# Designing a minibinder against an Anoxybacillus rubrerythrin family protein

The chemical problem at this site was to cover a mixed surface: aliphatic and aromatic side chains on helices, an arginine and an asparagine among them, and an adjoining loop with exposed backbone. A binder had to bury the greasy parts while giving the polar groups suitable partners. The target was a rubrerythrin family protein from Anoxybacillus, possibly a single domain of it, and the binder had 63 residues.

Target sequence: MYYYDPYATYYREQPKTGSIRKLANDLLNGMKGEATAIHFYTQLMQLAKTNEEKLYISHALKDEQAHLQQFVHLYISLFGAQPVYQAESKTFSSFAEGLKIAREDEFEAYEQYRNTYLSTHDQHIRDVFFRAMTDEIEHALRFSILALEQARS

Starting binder: MSKPKFITATFSFRLRDKNGREKLFVMTLRVPKSDDDSDQALHQKAMDIFLDAYDDFEEELQQ

Predicted starting complex, target first:
């Protein structure tokens, strides 16, 4: 009969939470994603027609700008260097397509930031990613509402 | 075109030794840029080099 320590097996099989390498990469990827979203939502805003569309897109845009600033500040405070990241260029052919892309990107960002939130024990880092991830799921819901309204018109 | 490009990056990270004293690890890197390297890729490469050196420093600090 063989005995094993389930907690030891659990720790050995699980990636080490709070790895500084993972955090550095998550921050750089987050900054790229936020810069991409800022650029994308600025373009999407130019096609918005109703007050609700403008309000929801501007709310998301404001939040993404805040997330980017918080990620940059956190990176500098941790690593002593200005981060280097570049927004990805994304195109769309209609407002409806733009809303679909935005919704899917927000769901993906939510999951990515949740993973970072769960991978660190530092309370300040957790607070930054908690705000970011909860904002992203809120944005996904708002874009979903706009997408449904586009389908009804 | 006559000179190879480099990026210069200085990274730091604060950690505590086994006695609880705060230490600051600082490293300045010059990383050559190939014609196909984006600035983002070069920054990532520099960060990876720093983190490799940081691992050695952290191990030494725990001696």
């Amino acid at each position: 009969m063989y005995y094993y320590d389930p907690y030891a097996t659990y720790y050995r099989e699980q990636p080490k939470t709070g790895s500084i390498r993972k955090l550095a990469n998550d921050l750089l990827n987050g900054m790229k994603g936020e810069a991409t979203a800022i650029h994308f939502y600025t373009q999407l805003m130019q096609l918005a027609k109703t007050n609700e569309e403008k309000l929801y897109i501007s709310h998301a845009l404001k939040d993404e700008q805040a997330h980017l600033q918080q990620f940059v500040h956190l990176y500098i405070s941790l690593f002593g260097a200005q981060p280097v990241y570049q927004a990805e260029s994304k195109t769309f052919s209609s407002f409806a397509e733009g809303l679909k892309i935005a919704r899917e990107d927000e769901f993906e960002a939510y999951e990515q930031y949740r993973n970072t939130y769960l991978s660190t024990h530092d309370q300040h880092i957790r607070d930054v990613f908690f705000r970011a991830m909860t904002d992203e799921i809120e944005h996904a819901l708002r874009f979903s509402i706009l997408a449904l309204e586009q389908a009804r018109s | 075109m006559s000179k190879p490009k480099f990026i210069t990056a200085t990274f730091s990270f604060r950690l505590r030794d086994k006695n609880g004293r705060e230490k600051l690890f600082v490293m300045t890197l010059r990383v050559p840029k190939s014609d196909d390297d984006s600035d983002q890729a070069l920054h990532q490469k520099a960060m990876d080099i720093f983190l490799d050196a940081y691992d050695d420093f952290e191990e030494e600090l725990q001696q």

All structures and outcomes here were computed, so they are predictions of binding and not measurements.

In the starting model, the binder's first strand ran beside target F79 and A81, while its helix lay across the target's helices and reached the loop from P83 to Q86. A script chose the mutations, and each step was built on the running best and compared with it.

## The helix face and the first strand

Step 1, H43L, gave a far poorer predicted binder. Binder H43 had nestled among target L28, Y75, P83 and V84 and hydrogen-bonded to Y75. With leucine, the model found no reliable placement for the binder. Leucine offers neither a flat ring nor a polar atom, so the pocket probably needed more than hydrophobic bulk.

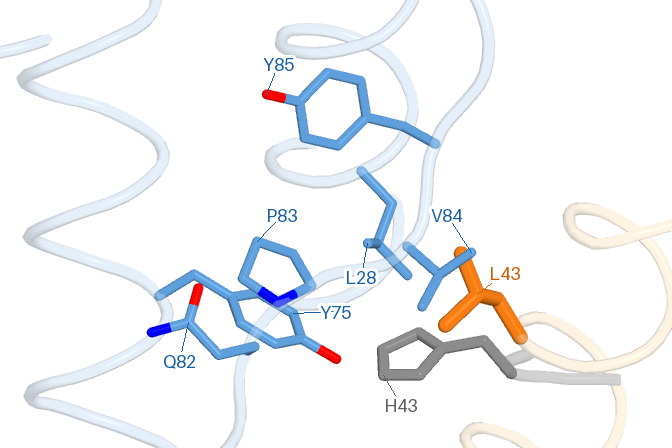
H43L laid onto the earlier pose near target L28, Y75, P83 and V84, with the old side chain gray, the new one orange and target residues blue. Dashes in these pictures mark polar contacts in a single prediction; the discussion ignores those that don't recur across predictions.

Step 2 combined D48T and D52S, and the result was a much poorer predicted binder. Both binder aspartates had formed salt bridges with target R21, and without them the docking became uncertain. Short, neutral hydroxyl side chains cannot balance an arginine's charge, which is a likely cause, although the cost of each mutation was not separated.

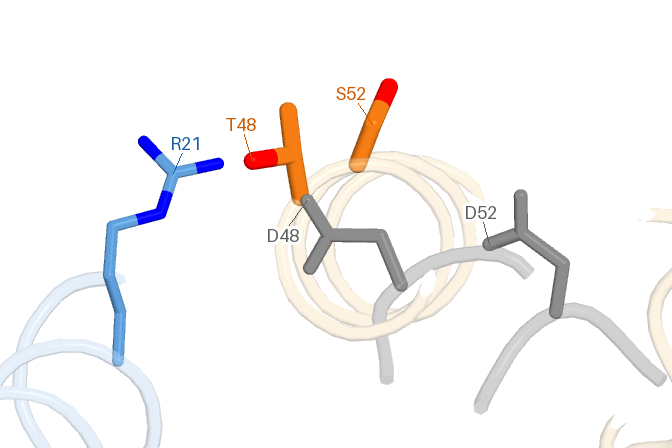
D48T and D52S beside target R21.

F13W and Q40H, made together in step 3, also produced a far poorer predicted binder. Binder F13 had rested against target I20, L78 and F79, while binder Q40 lay on target Y85 and hydrogen-bonded to the backbone of Q86. No dependable complex emerged. Tryptophan may have been too large, or histidine unable to reproduce glutamine's reach.

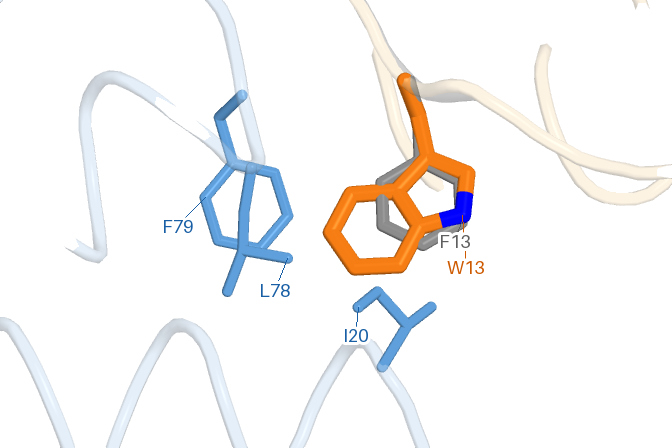
F13W laid onto the earlier pose, with target I20, L78 and F79.

With S12N in step 4, the design became a much poorer predicted binder. Binder S12 had made a backbone-to-backbone hydrogen bond with target F79, and the variant could not be placed with confidence. Asparagine has the same backbone groups, so that contact does not explain the result. Its larger side chain or weaker preference for strands may have mattered.

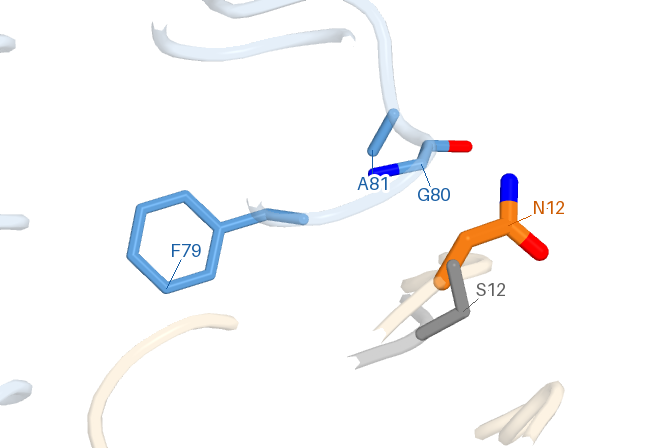
S12N laid onto the earlier pose, with target F79, G80 and A81.

Step 5 paired H43Y with D55M and yielded a far poorer predicted binder, with no settled binding mode. Tyrosine kept a ring at binder position 43, but a longer one that might not fit beside target Y75. Binder D55 had only grazed target R21, which made H43Y the likelier cause, though it was not tested alone. The starting design remained the running best.

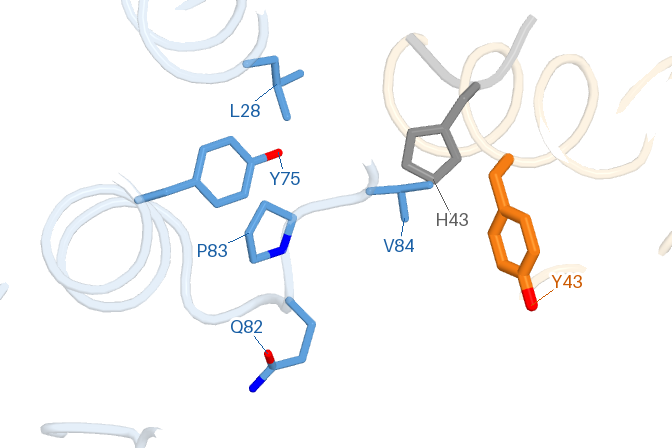
H43Y among target L28, Y75, Q82, P83 and V84.

## The two strands

Step 6, M27R, made a better predicted binder and became the running best. Neither methionine nor arginine at this position on the binder's second strand touched the target consistently. The pose shifted, and binder L51 gained packing against target I20. Any benefit was presumably indirect, since the contacts at position 27 offered no explanation.

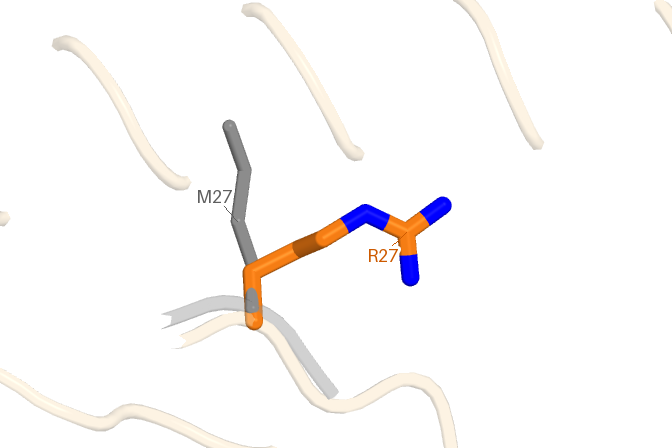
M27R, with the old binder laid onto the new pose and no target residue close enough to draw.

In step 7, F13T together with D55E gave a better predicted binder, and both were carried forward. Binder F13, by then resting on target I20 and F79, gave way to a threonine that hydrogen-bonded to the backbone of target L78. Binder D55 had been touching and hydrogen-bonding to target T17, whereas the longer glutamate formed a salt bridge with target R21. The pose moved again. Either new polar contact could have helped, and neither mutation could be credited alone.

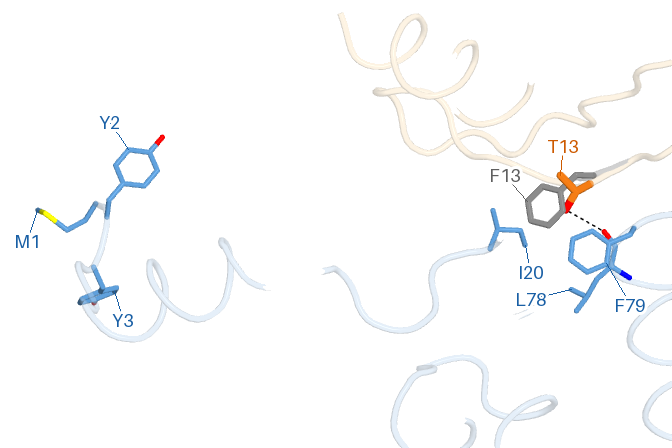
F13T with target I20, L78 and F79, and target M1, Y2 and Y3 nearby.

A far poorer predicted binder came from F11V in step 8. Binder F11 had lain against target A81, and the valine variant had no trustworthy pose. Valine is hydrophobic and suits strands, so the loss suggested that the ring's reach and broad face were what counted.

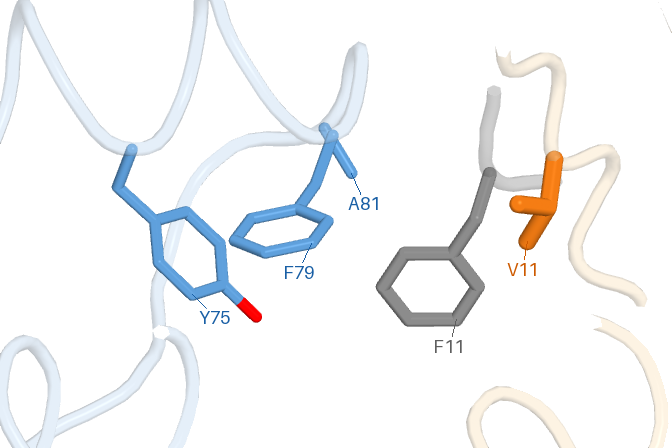
F11V laid onto the earlier pose, with target Y75, F79 and A81.

Step 9, F11S, likewise left a much poorer predicted binder that the model could not dock convincingly. Serine is small and polar, and probably left uncovered the surface at target A81 that binder F11 had shielded. Both replacements pointed to a need for a large nonpolar side chain.

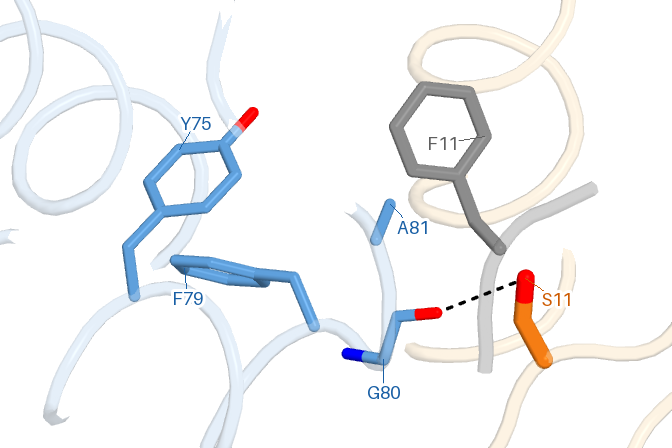
F11S beside target Y75, F79, G80 and A81.

## Around target I20 and Y75

Y54D, in step 10, resulted in a far poorer predicted binder. Binder Y54 had packed against target I20. In a shifted pose, the aspartate instead formed a salt bridge with target R12 and touched target P15, while binder R14 met target T9 and binder L15 met target R12. Binder E55 lost its salt bridge with target R21. The new contacts near the target's N-terminus apparently could not replace that ion pair and the aromatic cover on I20.

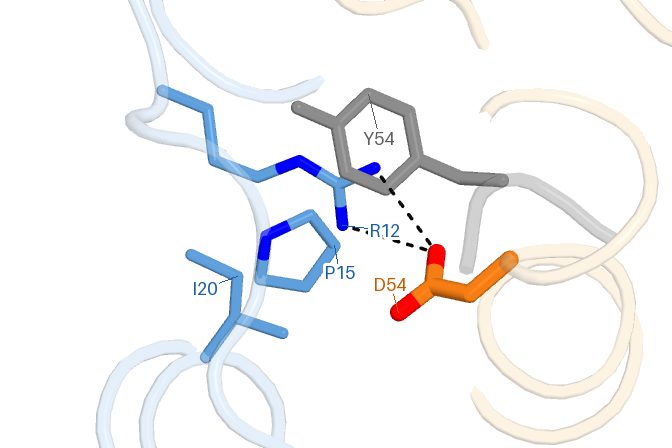
Y54D with target R12, P15 and I20, the old binder laid onto the new pose.

Step 11 introduced H43V and gave a much poorer predicted binder, whose position on the target was unresolved. Valine is too short to fill the space among target L28, Y75, P83 and V84 as histidine had, and it cannot hydrogen-bond to Y75. Alongside the leucine and tyrosine variants, this suggested a pocket selective for both shape and polarity.

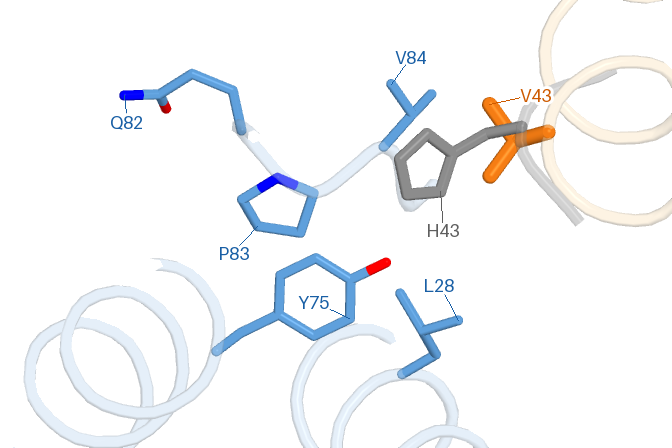
H43V laid onto the earlier pose, with target L28, Y75, Q82, P83 and V84.

The pairing of F11V and F50M in step 12 was a far poorer predicted binder, again without a credible complex. Binder F50 had only brushed target F79. Because removing the ring over target A81 with F11V had been enough to cause such a loss, the step showed only that F50M did not rescue it.

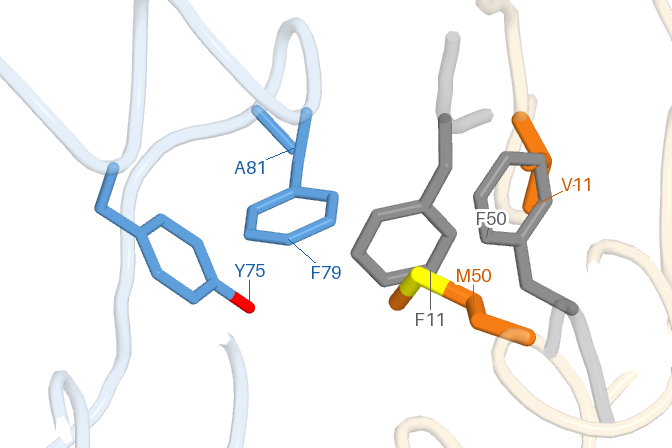
F11V and F50M laid onto the earlier pose, with target Y75, F79 and A81.

Step 13, T13H, produced a better predicted binder and took over as the running best. Histidine kept threonine's hydrogen bond to the backbone of target L78 and added packing against target I20. It seemed to unite the ring contact of the original phenylalanine with the polar contact of threonine. Tryptophan can in principle do both, but is much bulkier and had been tried only alongside Q40H.

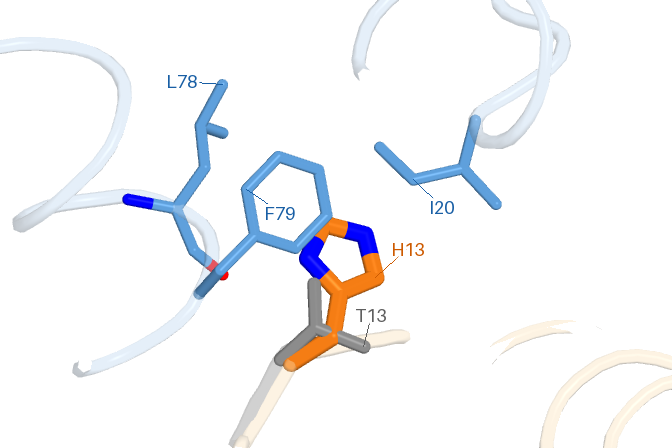
T13H next to target I20, L78 and F79.

After M47V and E55N in step 14, the design was a much poorer predicted binder with no well-defined pose. Binder M47 had packed against target A24, Y75 and F79, and binder E55 had paired with target R21. Valine is shorter and less at home in a helix, and asparagine has no charge, so either mutation could have been responsible.

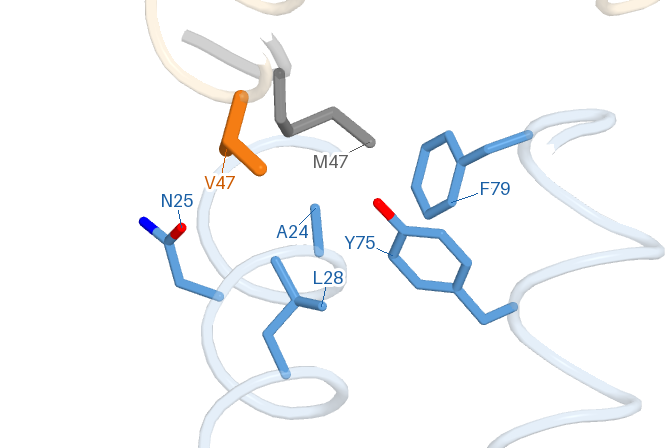
M47V laid onto the earlier pose, with target A24, N25, L28, Y75 and F79.

On its own, M47W in step 15 made a far poorer predicted binder. The model no longer found a convincing fit, probably because a rigid indole could not enter the space among target A24, Y75 and F79. Methionine's slim, flexible chain appeared to suit that space, with tryptophan too large and valine possibly too small.

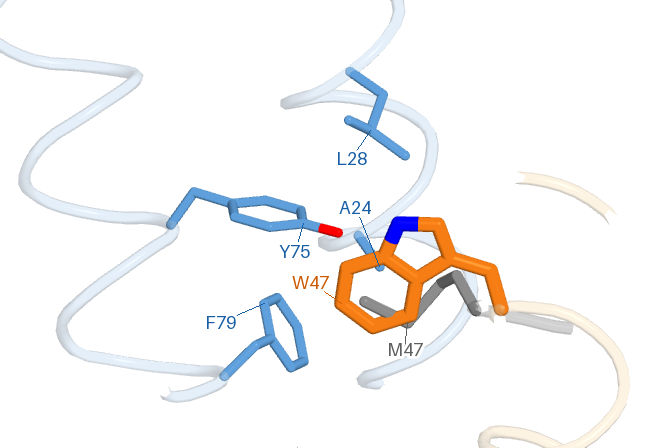
M47W laid onto the earlier pose, with target A24, L28, Y75 and F79.

## The periphery and the helix

Step 16, E22P, left the design about as good a predicted binder as the running best and was not kept. Neither residue at this position on the binder's second strand made lasting contact with the target, consistent with the lack of change.

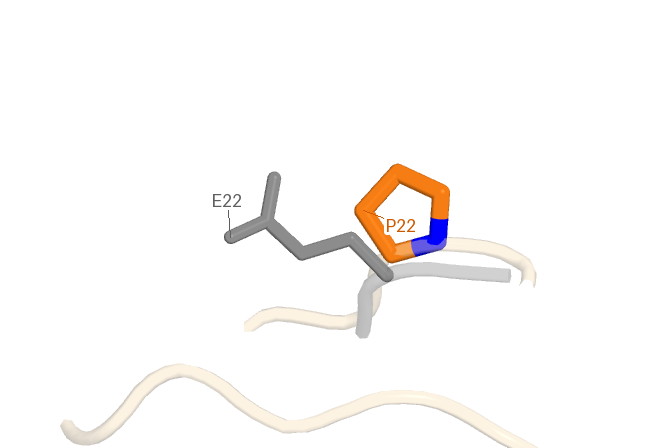
E22P, with no target residue near enough to draw.

D39Y in step 17 gave a poorer predicted binder. Binder D39 had scarcely reached target V84, and the tyrosine packed against it, as binder Q40 now did too. However, Q40 lost its hydrogen bond to the backbone of target Q86, and binder H43 lost both its packing on target L28 and its hydrogen bond to target Y75. Extra bulk at the rim seemed to disturb more valuable contacts nearby.

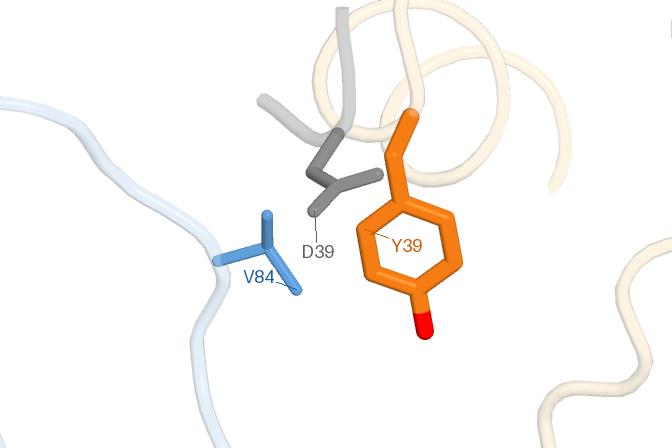
D39Y beside target V84.

Step 18 combined E22P with E60R, and the variant was neither a clearly better nor a clearly poorer predicted binder. Both binder positions lacked stable target contacts before and after. Since E22P alone had changed little, the charge reversal at position 60 also appeared to be tolerated. Neither was carried forward.

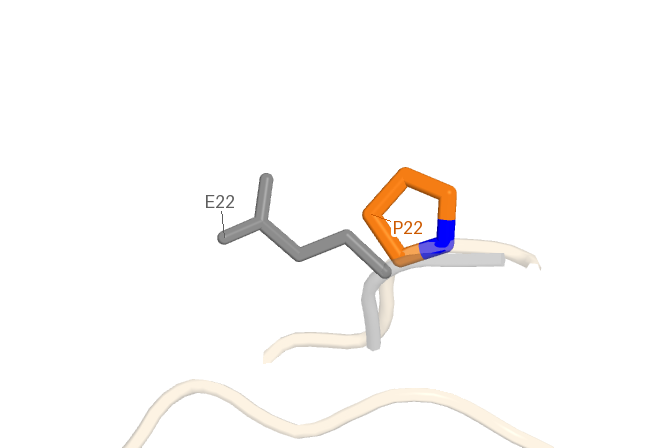
E22P, with no target residue within drawing range.

With L51S in step 19, the outcome was a far poorer predicted binder. Serine still touched target R21, as leucine had, but the pose shifted: binder F50 came onto target I20, and binder E55 lost its salt bridge with R21. Leucine may have supported the arginine's aliphatic stem and held it toward the binder's acids, which serine would be too small to do.

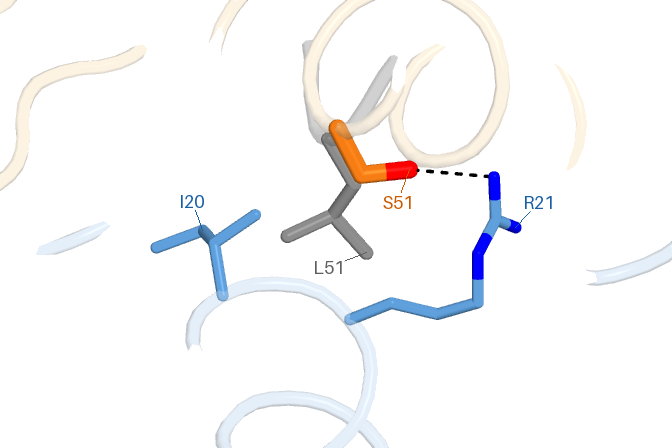
L51S with target I20 and R21, the old binder laid onto the new pose.

## The resulting design

The best design overall came from step 13 and carried M27R, D55E and F13H, the histidine having arrived by way of threonine. It was a far better predicted binder than the start, with a confidently modelled interface.

Final binder: MSKPKFITATFSHRLRDKNGREKLFVRTLRVPKSDDDSDQALHQKAMDIFLDAYEDFEEELQQ

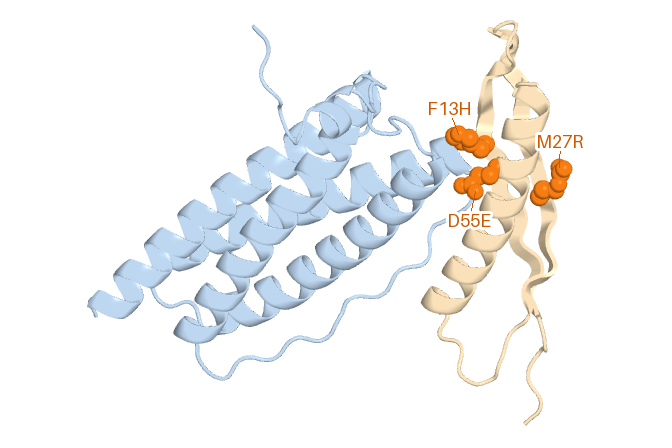
The whole final complex, with the target pale blue, the binder pale orange and the side chains that differ from the start as orange spheres.

## What the predictions favor at this site

On the binder's helix, the predictions favored histidine at position 43, filling the pocket and hydrogen-bonding to target Y75, and a flexible methionine at 47 against target A24, Y75 and F79. They favored acids at binder positions 48, 52 and 55 around target R21, with leucine at 51 alongside and tyrosine at 54 covering target I20. The evidence for the acids came from paired mutations. Binder Q40 and Q44 supplied hydrogen bonds to the target's Q86 backbone and to N25, respectively, but neither was tested alone.

On the binder's first strand, the preferred residues were a large aromatic at 11 over target A81, serine at 12 with its backbone bonded to target F79, and histidine at 13, reaching both target I20 and the L78 backbone. Arginine was favored at binder position 27 for reasons that remained unclear, while positions 22 and 60 tolerated the changes tried.

The predictions argued against shrinking binder F11, L51 or Y54, replacing H43 with an aliphatic residue, removing the negative charge around target R21, and adding bulk at binder positions 12, 39 or 47. New contacts at the edge did not pay when they came at the expense of those with target Y75 or R21.